Interviewer: The target is a DUF370 domain-containing protein from Bacillaceae: MYVHAGEDMMIRSNEIIAILERETVEYSQEIQKFLQHKEDLIINLSNGDFKSLIITQPHIYFSPIASSTLKKRLLDMKDHELMI

The starting nanobody, numbered sequentially like the target, is: QVQLQESGGGLVQAGGSLRLSCAASGRTSPFMNMGWYRQAPGKEREFVATIGRFGGAKYADSVKGRFTISRDNAKNTVYLQMNSLKPEDTAVYYCAATDPTYGALRVDPEEMDYWGQGTQVTVSS

The predicted pose of the binder on its target:
Amino acid sequence: MYVHAGEDMMIRSNEIIAILERETVEYSQEIQKFLQHKEDLIINLSNGDFKSLIITQPHIYFSPIASSTLKKRLLDMKDHELMI
Amino acid sequence: QVQLQESGGGLVQAGGSLRLSCAASGRTSPFMNMGWYRQAPGKEREFVATIGRFGGAKYADSVKGRFTISRDNAKNTVYLQMNSLKPEDTAVYYCAATDPTYGALRVDPEEMDYWGQGTQVTVSS
């Protein structure tokens, strides 16, 4: 199953480790140090005004889509699968 | 209208130091990638150093240990501290910036979206 993360990018839902708000990224020294070491693994789906970070292994997606929207998409997909 | 403006170039004796600055205007968000390139007379433009939005950096082998790239995202400015300068460092130094989709640390000058006008660095022996 795939989640649309912005642009034409689709991410396998079972590969998603975490979805972070932009504010969490901006105010966490620990997350900023983590990103410093992973900058070659960033996939930027925004023009610098990202709203969320999607953490997978190994890639980190900078998405223009709000974290609440992405989380709702994931929940709607799971609910649909369980009902089938 | 994004513009990049370099400053800090000049004439210096071998073994000396210079600090280059490059300020971006016409945009408020930090670039995902900024870098420094140089071009000596009769040569192609070559990579010097690159830095991502979060401070990850790469250097050309010829400048490792002597040059340090840094940035201030609040000022949308990138810096190049050049120590232990050699005559072969003589070149026009260019600032460049891009927002790449894949990987924030870019080396290839063809991937850069914006370029400054350059600042001359001359190292005398």
């Amino acid at each position: 199953m795939y989640v649309h993360a912005g642009e034409d990018m689709m991410i396998r839902s079972n590969e998603i480790i975490a979805i972070l708000e932009r504010e969490t990224v901006e105010y966490s020294q620990e997350i900023q140090k983590f990103l410093q070491h992973k900058e070659d693994l960033i996939i930027n789906l925004s023009n610098g005004d990202f709203k969320s970070l999607i953490i997978t292994q190994p890639h980190i997606y900078f998405s223009p889509i709000a974290s609440s929207t992405l989380k709702k998409r994931l929940l709607d997909m799971k609910d649909h699968e369980l009902m089938i | 209208q994004v513009q990049l403006q370099e400053s800090g170039g000049g004439l210096v004796q071998a073994g000396g130091s210079l600090r280059l600055s490059c300020a971006a205007s016409g945009r408020t968000s930090p670039f995902m990638n900024m870098g420094w390139y140089r071009q000596a007379p009769g040569k192609e433009r070559e990579f010097v150093a690159t830095i991502g939005r979060f401070g990850g950096a790469k250097y050309a082998d010829s400048v490792k240990g002597r040059f340090t790239i840094s940035r201030d995202n609040a000022k949308n400015t990138v810096y190049l501290q050049m120590n232990s300068l050699k005559p072969e460092d003589t070149a026009v130094y260019y600032c460049a910036a891009t927002d790449p989709t894949y990987g924030a640390l870019r080396v290839d000058p063809e991937e850069m979206d914006y370029w400054g006008q350059g600042t001359q660095v001359t190292v005398s022996s």

Designer: Every structure and outcome here is a computed prediction, not a laboratory measurement.

Interviewer: The first trial is Arg53Phe, in the binder's CDR2. The arginine lies against target Phe50 and hydrogen-bonds to the backbone of Gly48, while its own backbone bonds to Glu39. Does predicted binding get worse or better?

Designer: Better, most likely, so this becomes the working design. Phenylalanine gives up the bond to target Gly48, keeps the one to Glu39, and rests against both Phe50 and Phe62. Its ring probably suits this aromatic patch better than a charged side chain does.

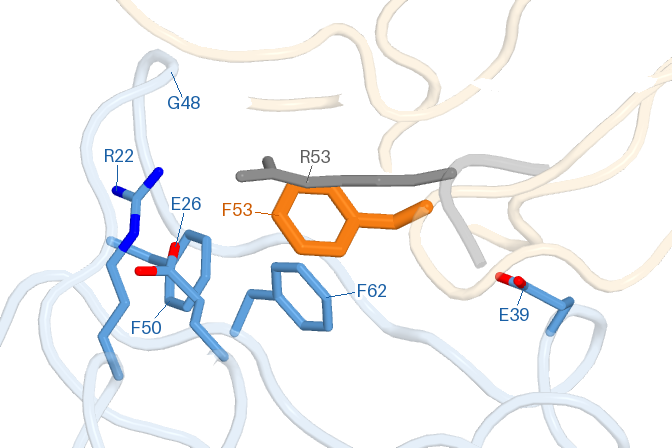
Arg53Phe, with the old side chain gray, the new one orange, and target Glu39, Gly48, Phe50 and Phe62 blue. These views use one predicted model apiece and draw its polar contacts as dashes; the text follows the consensus of the predictions, so the two can differ.

Interviewer: Thr101Val comes with Glu111Asp, both in CDR3. Thr101 pairs backbone to backbone with target Asn44, and Glu111 has no lasting contact. Is the variant predicted to be better, worse or the same as the working design?

Designer: Better, and both substitutions are carried forward. Val101 keeps the backbone bond, and Asp111 makes no steady contact either. In CDR1, Ser29 trades packing on target Gly48 for contacts with Arg22 and Phe50, and binder Pro30 meets target Glu26. That loop may sit better, but neither substitution can be credited alone.

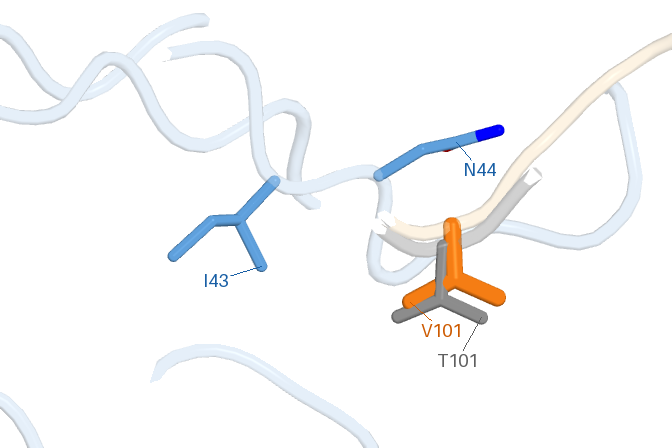
Thr101Val beside target Ile43 and Asn44.

Interviewer: Take Val101Ile with Gly103Ser. The old residues pair with the backbones of target Asn44 and Ile42, respectively. Is this expected to be a worse binder than the working design?

Designer: Yes, it is predicted to bind far worse, and neither is kept. Both backbone bonds survive, but binder Ser29 and Pro30 lose the contacts they have just gained. Extra bulk in CDR3 may shift the binder, though either substitution could be responsible.

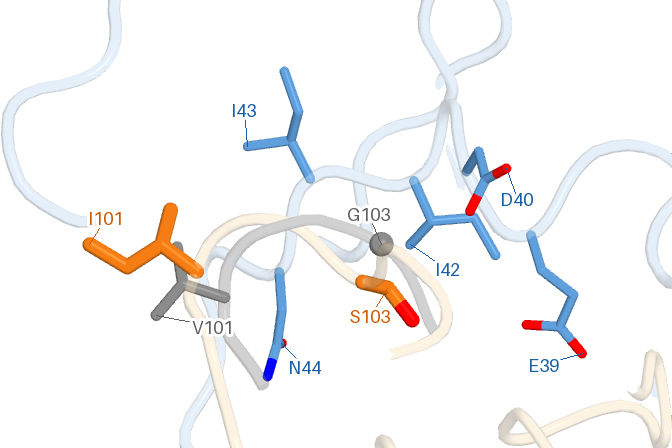
Val101Ile and Gly103Ser with target Ile42, Ile43 and Asn44.

Interviewer: Ala104, in CDR3, touches target Glu39 and shares a backbone hydrogen bond with it. What is your verdict on Ala104Arg: a help, a hindrance or neither?

Designer: Neither, really. Predicted binding is about the same, and alanine stays. The arginine loses the Glu39 contacts and only grazes target Asp40, while binder Arg27, Phe53 and Phe54 pick up contacts elsewhere. The gains may offset the losses, or the alanine's contacts may matter little.

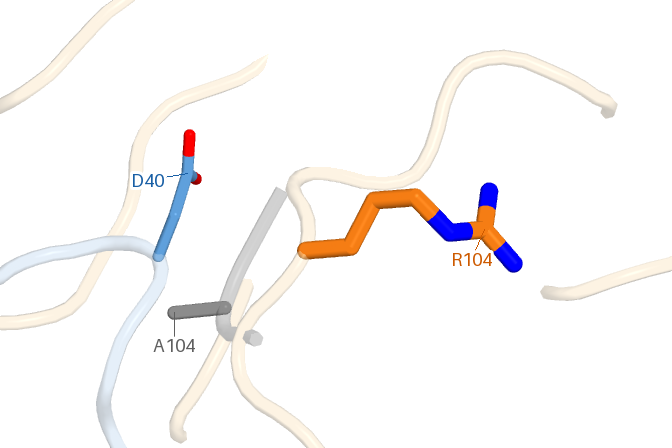
Ala104Arg near target Asp40, with the old binder laid onto the new pose.

Interviewer: Binder Gly52 just brushes target Glu39, and binder Leu105 leans on it. What is the expected outcome of Gly52Ser with Leu105Tyr?

Designer: Binding is likely much impaired, so the working design stands. The variant cannot be placed reliably on the target, which leaves no new contacts to interpret. Crowding around target Glu39 is plausible, but the two effects cannot be separated.

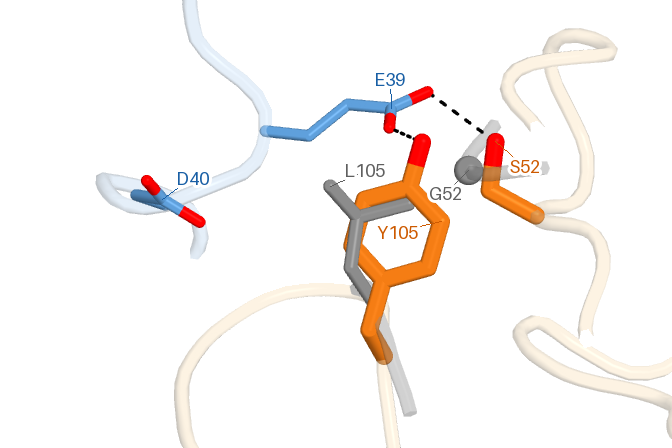
Gly52Ser and Leu105Tyr with target Glu39 and Asp40.

Interviewer: Leu105His changes only that CDR3 leucine against target Glu39. Does predicted binding get worse or better?

Designer: Much worse, most likely, and leucine stays. Histidine still touches target Glu39 and adds hydrogen bonds to it and Asp40. However, CDR1 loses contacts with target Arg22, Glu26 and Phe50. The new local bonds seem to come at the expense of the fit elsewhere.

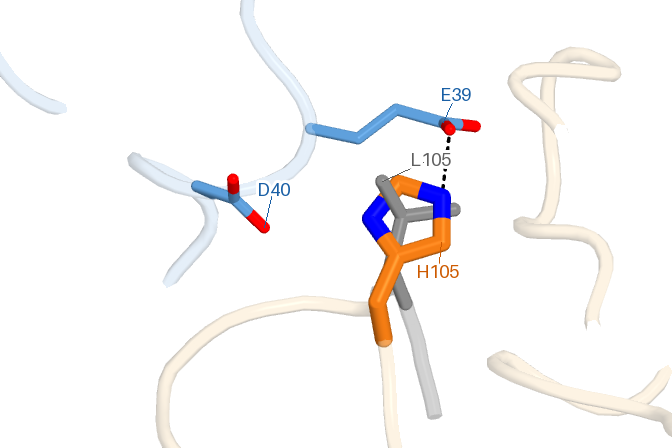
Leu105His beside target Glu39 and Asp40.

Interviewer: Phe53Ile is paired with Val101Tyr. Phe53 sits on target Phe50 and Phe62 with a backbone bond to Glu39, and Val101 pairs with target Asn44. Is the prediction better, worse or the same?

Designer: Worse, so both are dropped. Ile53 keeps the same partners, and Tyr101 keeps its backbone bond while spreading over target Ile43, Asn44 and Leu45. Binder Phe54 and Asn73 both lose target Gln32. Isoleucine may fill the aromatic patch less well than a ring, but this trial doesn't isolate it.

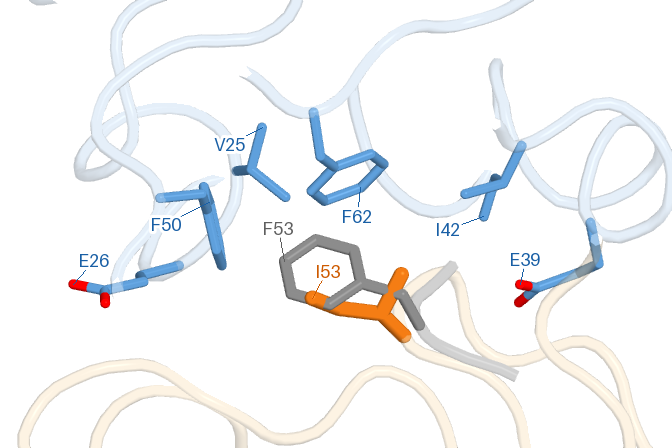
Phe53Ile with target Glu39, Phe50 and Phe62.

Interviewer: Gly52Val replaces the CDR2 glycine that skims target Glu39. Is the binder expected to be worse afterward?

Designer: Yes, it is predicted to bind far worse, and glycine stays. Valine hardly touches Glu39 either. Neighboring Phe53 now meets target Val25 and Glu26, while CDR1 loses contacts with target Arg22 and Phe50. A side chain here may reshape the binder's loop while adding little of its own.

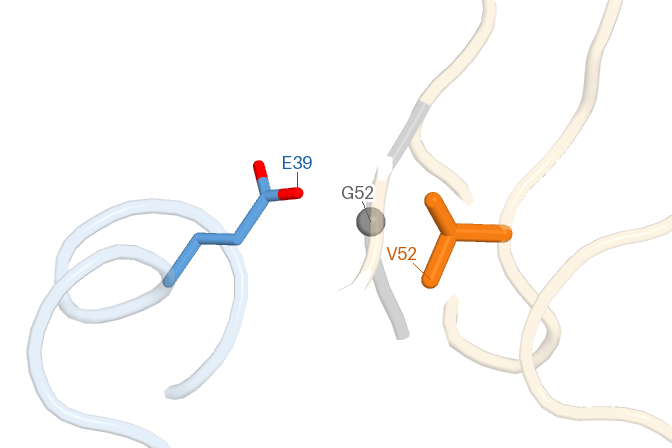
Gly52Val near target Glu39.

Interviewer: Phe54, in CDR2, nestles among target Gln32, Leu35, Gln36, Glu39, Ile42, Leu53, Ile60 and Phe62, and its backbone bonds to Glu39. Is Phe54Arg a help, a hindrance or neither?

Designer: A large hindrance to predicted binding, so it is discarded. No dependable bound arrangement emerges. The pocket is largely hydrophobic, and replacing its buried ring with a charge is probably costly, even with target Glu39 nearby.

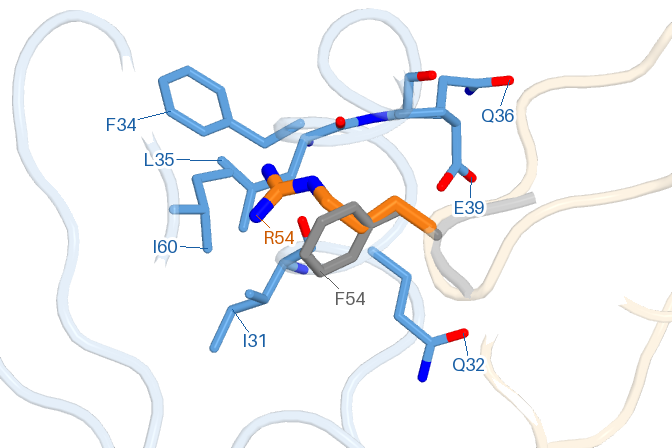
Phe54Arg laid onto the earlier design's pose, with target Gln32, Leu35, Gln36, Glu39 and Ile60.

Interviewer: Binder Gly103 pairs with the backbone of target Ile42. What is the expected outcome of Gly103Tyr relative to the working design?

Designer: Likely severely impaired, so glycine remains. Tyrosine keeps the backbone bond but gains no steady packing for its ring, and CDR1 loses packing on target Glu26 and Phe50. Glycine's small size or backbone freedom may let CDR3 pair with the target without displacing the other loops.

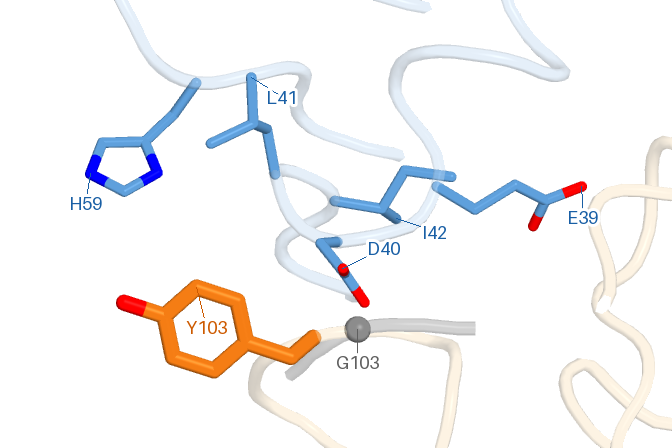
Gly103Tyr with target Asp40, Leu41, Ile42 and His59.

Interviewer: Pro30, in CDR1, rests on target Glu26 and Phe50. Does predicted binding get worse or better with Pro30Ala?

Designer: Far worse, most likely, and proline is retained. The variant's position on the target is uncertain. Proline both offers a ring for packing and restricts the backbone, so alanine may remove a contact surface and loosen the loop at once.

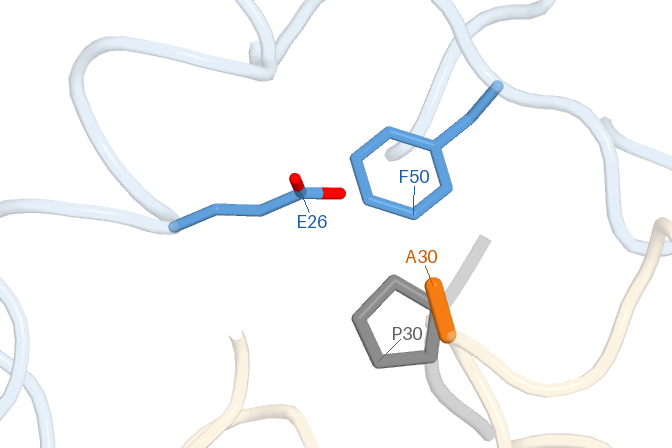
Pro30Ala laid onto the earlier design's pose, with target Glu26 and Phe50.

Interviewer: In the same loop, Thr28 hydrogen-bonds to target Asp49. Is Thr28Gln predicted to be better, worse or the same?

Designer: Worse by a wide margin, so threonine stays. Glutamine finds no stable partner, and binder Pro30 comes off target Phe50. Although glutamine can form hydrogen bonds too, it may be too long and flexible to reproduce this one.

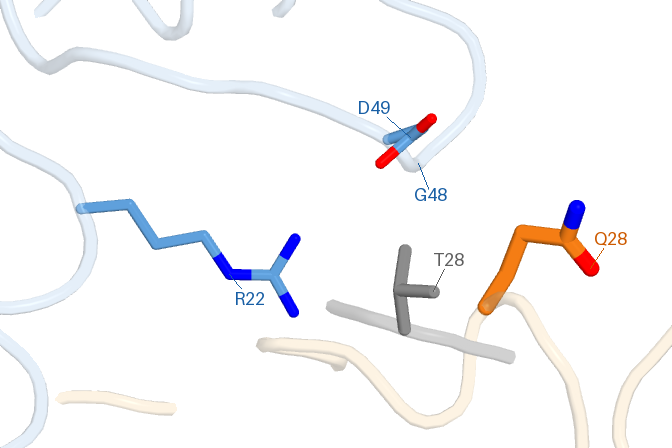
Thr28Gln with target Arg22, Gly48 and Asp49.

Interviewer: Binder Ser29 hydrogen-bonds to target Arg22 and the backbones of Gly48 and Phe50, and also lies against Phe50. Is the binder expected to be worse after Ser29Ile?

Designer: Yes, predicted binding is far worse, and serine is kept. The variant has no well-defined placement. Isoleucine lacks a hydroxyl for hydrogen bonding, and its branched side chain probably crowds a site suited to something small and polar.

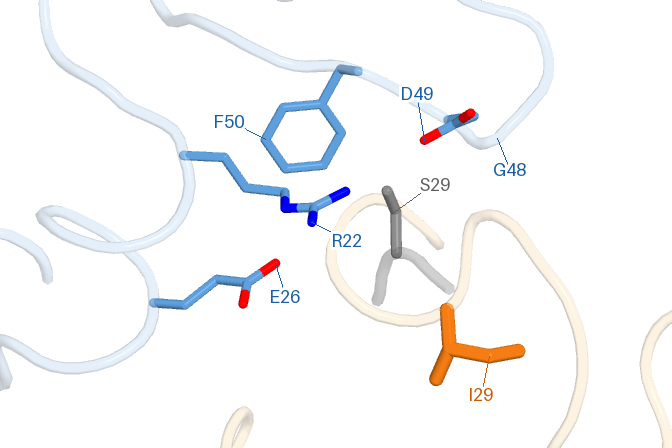
Ser29Ile laid onto the earlier design's pose, with target Arg22, Gly48, Asp49 and Phe50.

Interviewer: Gly55, in CDR2, bonds through its backbone to target Glu39. What is your verdict on Gly55Asn: help, hindrance or neither?

Designer: A major hindrance in the prediction, so glycine stays. The asparagine's backbone keeps that bond and adds one to target Gln36, yet CDR1 loses packing on target Glu26 and Phe50. The local contacts don't explain the drop, though the turn may need glycine's flexibility.

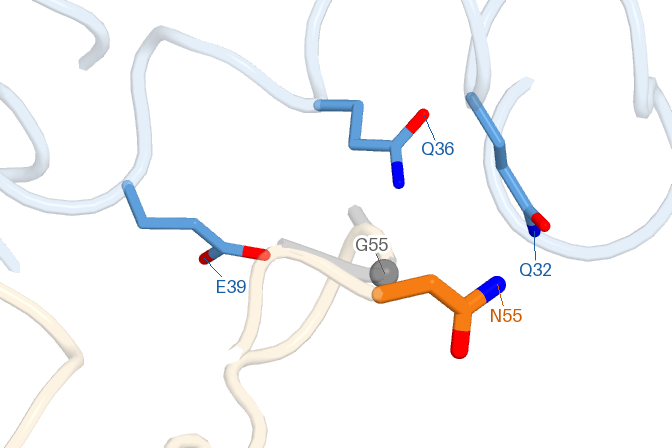
Gly55Asn with target Gln32, Gln36 and Glu39.

Interviewer: Phe53Met replaces the binder's ring on target Phe50 and Phe62. Does predicted binding get worse or better?

Designer: Much worse, most likely, and phenylalanine remains. Methionine keeps the backbone bond to target Glu39 but loses both aromatic partners, and CDR1 loses contacts as well. Taken with the arginine result, this suggests that the patch favors a flat, rigid ring, and that being hydrophobic is not enough.

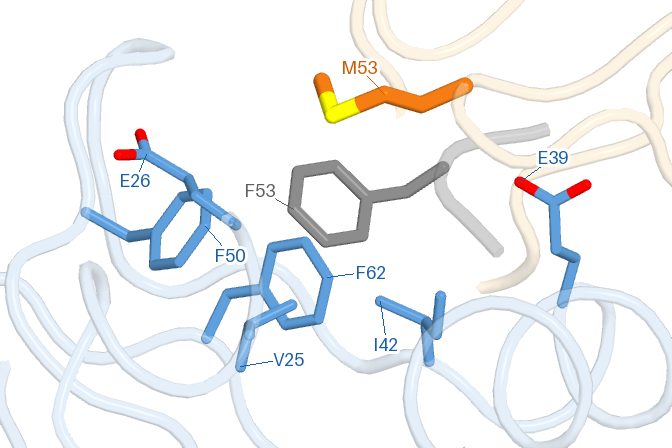
Phe53Met with target Glu39, Phe50 and Phe62.

Interviewer: Phe54Asn comes with Gly103Ser. Phe54 fills the pocket around target Leu35, Ile42 and Ile60, and Gly103 pairs with the backbone of target Ile42. Is the prediction better, worse or the same?

Designer: Far worse, and neither is adopted. The modelled complex is too uncertain to read contacts from. A small polar residue would probably leave the pocket underfilled, but Gly103Ser also appears in an earlier variant that fares badly, so it may share the blame.

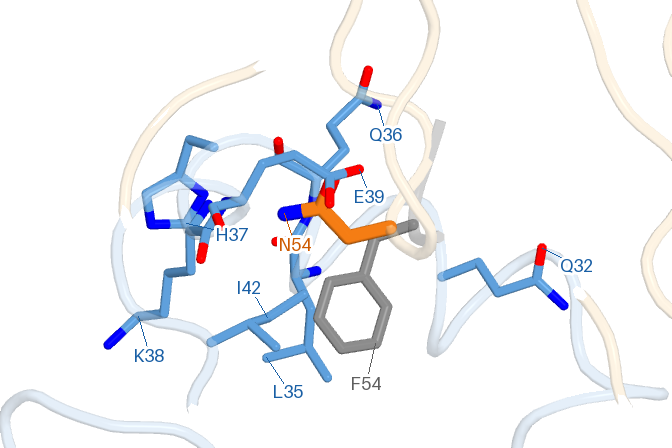
Phe54Asn laid onto the earlier design's pose, with target Gln32, Leu35, Gln36, Glu39 and Ile42.

Interviewer: Leu105Phe puts a ring where the binder's leucine meets target Glu39. Is it predicted to be better, worse or the same?

Designer: Much worse, so leucine stays. Phenylalanine touches target Glu39 and Asp40, and binder Lys58 forms a salt bridge with Asp40. As with histidine, though, CDR1 loses contacts with target Arg22, Glu26 and Phe50. A ring here, polar or not, may tilt the binder away from those residues.

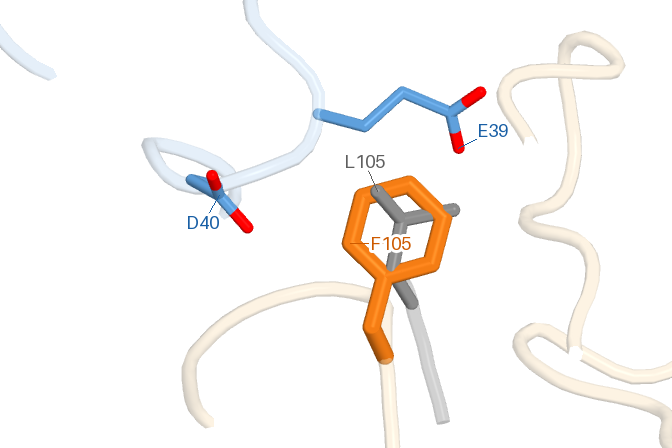
Leu105Phe beside target Glu39 and Asp40.

Interviewer: Gly56, in CDR2, makes a backbone hydrogen bond to target Glu39. Is the binder expected to be worse after Gly56Thr?

Designer: No, it is predicted to bind better, and this becomes the working design. Threonine keeps the backbone bond, adds a side-chain hydrogen bond to Glu39 and presses against it. Binder Arg27, Phe53 and Gly55 gain contacts with target Gly48, Val25 and Gln36, respectively, while binder Ala104 and Leu105 let go of Glu39. A closer hold on that glutamate from CDR2 probably outweighs what CDR3 gives up.

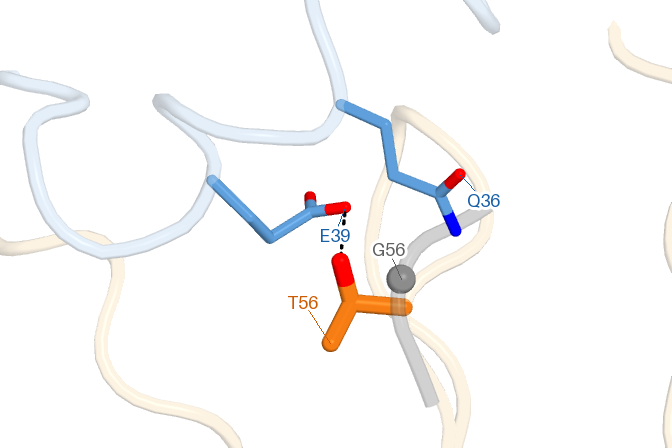
Gly56Thr with target Gln36 and Glu39.

Interviewer: Which design is best overall?

Designer: The one carrying Arg53Phe, Gly56Thr, Thr101Val and Glu111Asp. It is predicted to bind far better than the starting nanobody, and its interface is modelled with confidence. Its sequence is: QVQLQESGGGLVQAGGSLRLSCAASGRTSPFMNMGWYRQAPGKEREFVATIGFFGTAKYADSVKGRFTISRDNAKNTVYLQMNSLKPEDTAVYYCAATDPVYGALRVDPEDMDYWGQGTQVTVSS

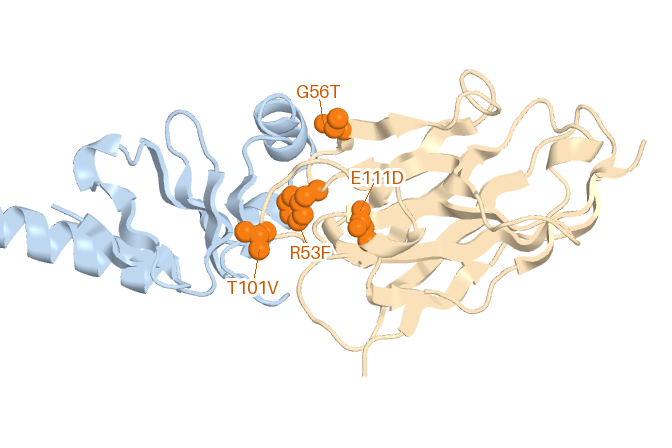
The whole final complex, with the target pale blue, the binder pale orange, and the side chains that differ from the start as orange spheres.

Interviewer: What does this target want from a binder?

Designer: The predictions favor an aromatic core in CDR2, with Phe53 on target Val25, Phe50 and Phe62, and Phe54 in the pocket lined by target Leu35, Ile42, Leu53, Ile60 and Phe62. Around those rings, they favor glycine at binder positions 52 and 55, and threonine at 56 to hydrogen-bond with target Glu39.

In CDR1, they favor short hydroxyl side chains at 28 and 29, near target Arg22 and Asp49, and proline at 30 against target Glu26 and Phe50. CDR3 works largely through its backbone, with Val101 and Gly103 pairing with target Asn44 and Ile42. Glycine is preferred at 103, while valine's own contribution at 101 is unresolved.

They disfavor charged or polar replacements for the CDR2 rings, methionine at 53, added bulk at 52, 55 or 103, and rings at 105. They also caution against judging a substitution by its local contacts, since several variants gain some, lose part of CDR1's hold, and are predicted to bind far worse.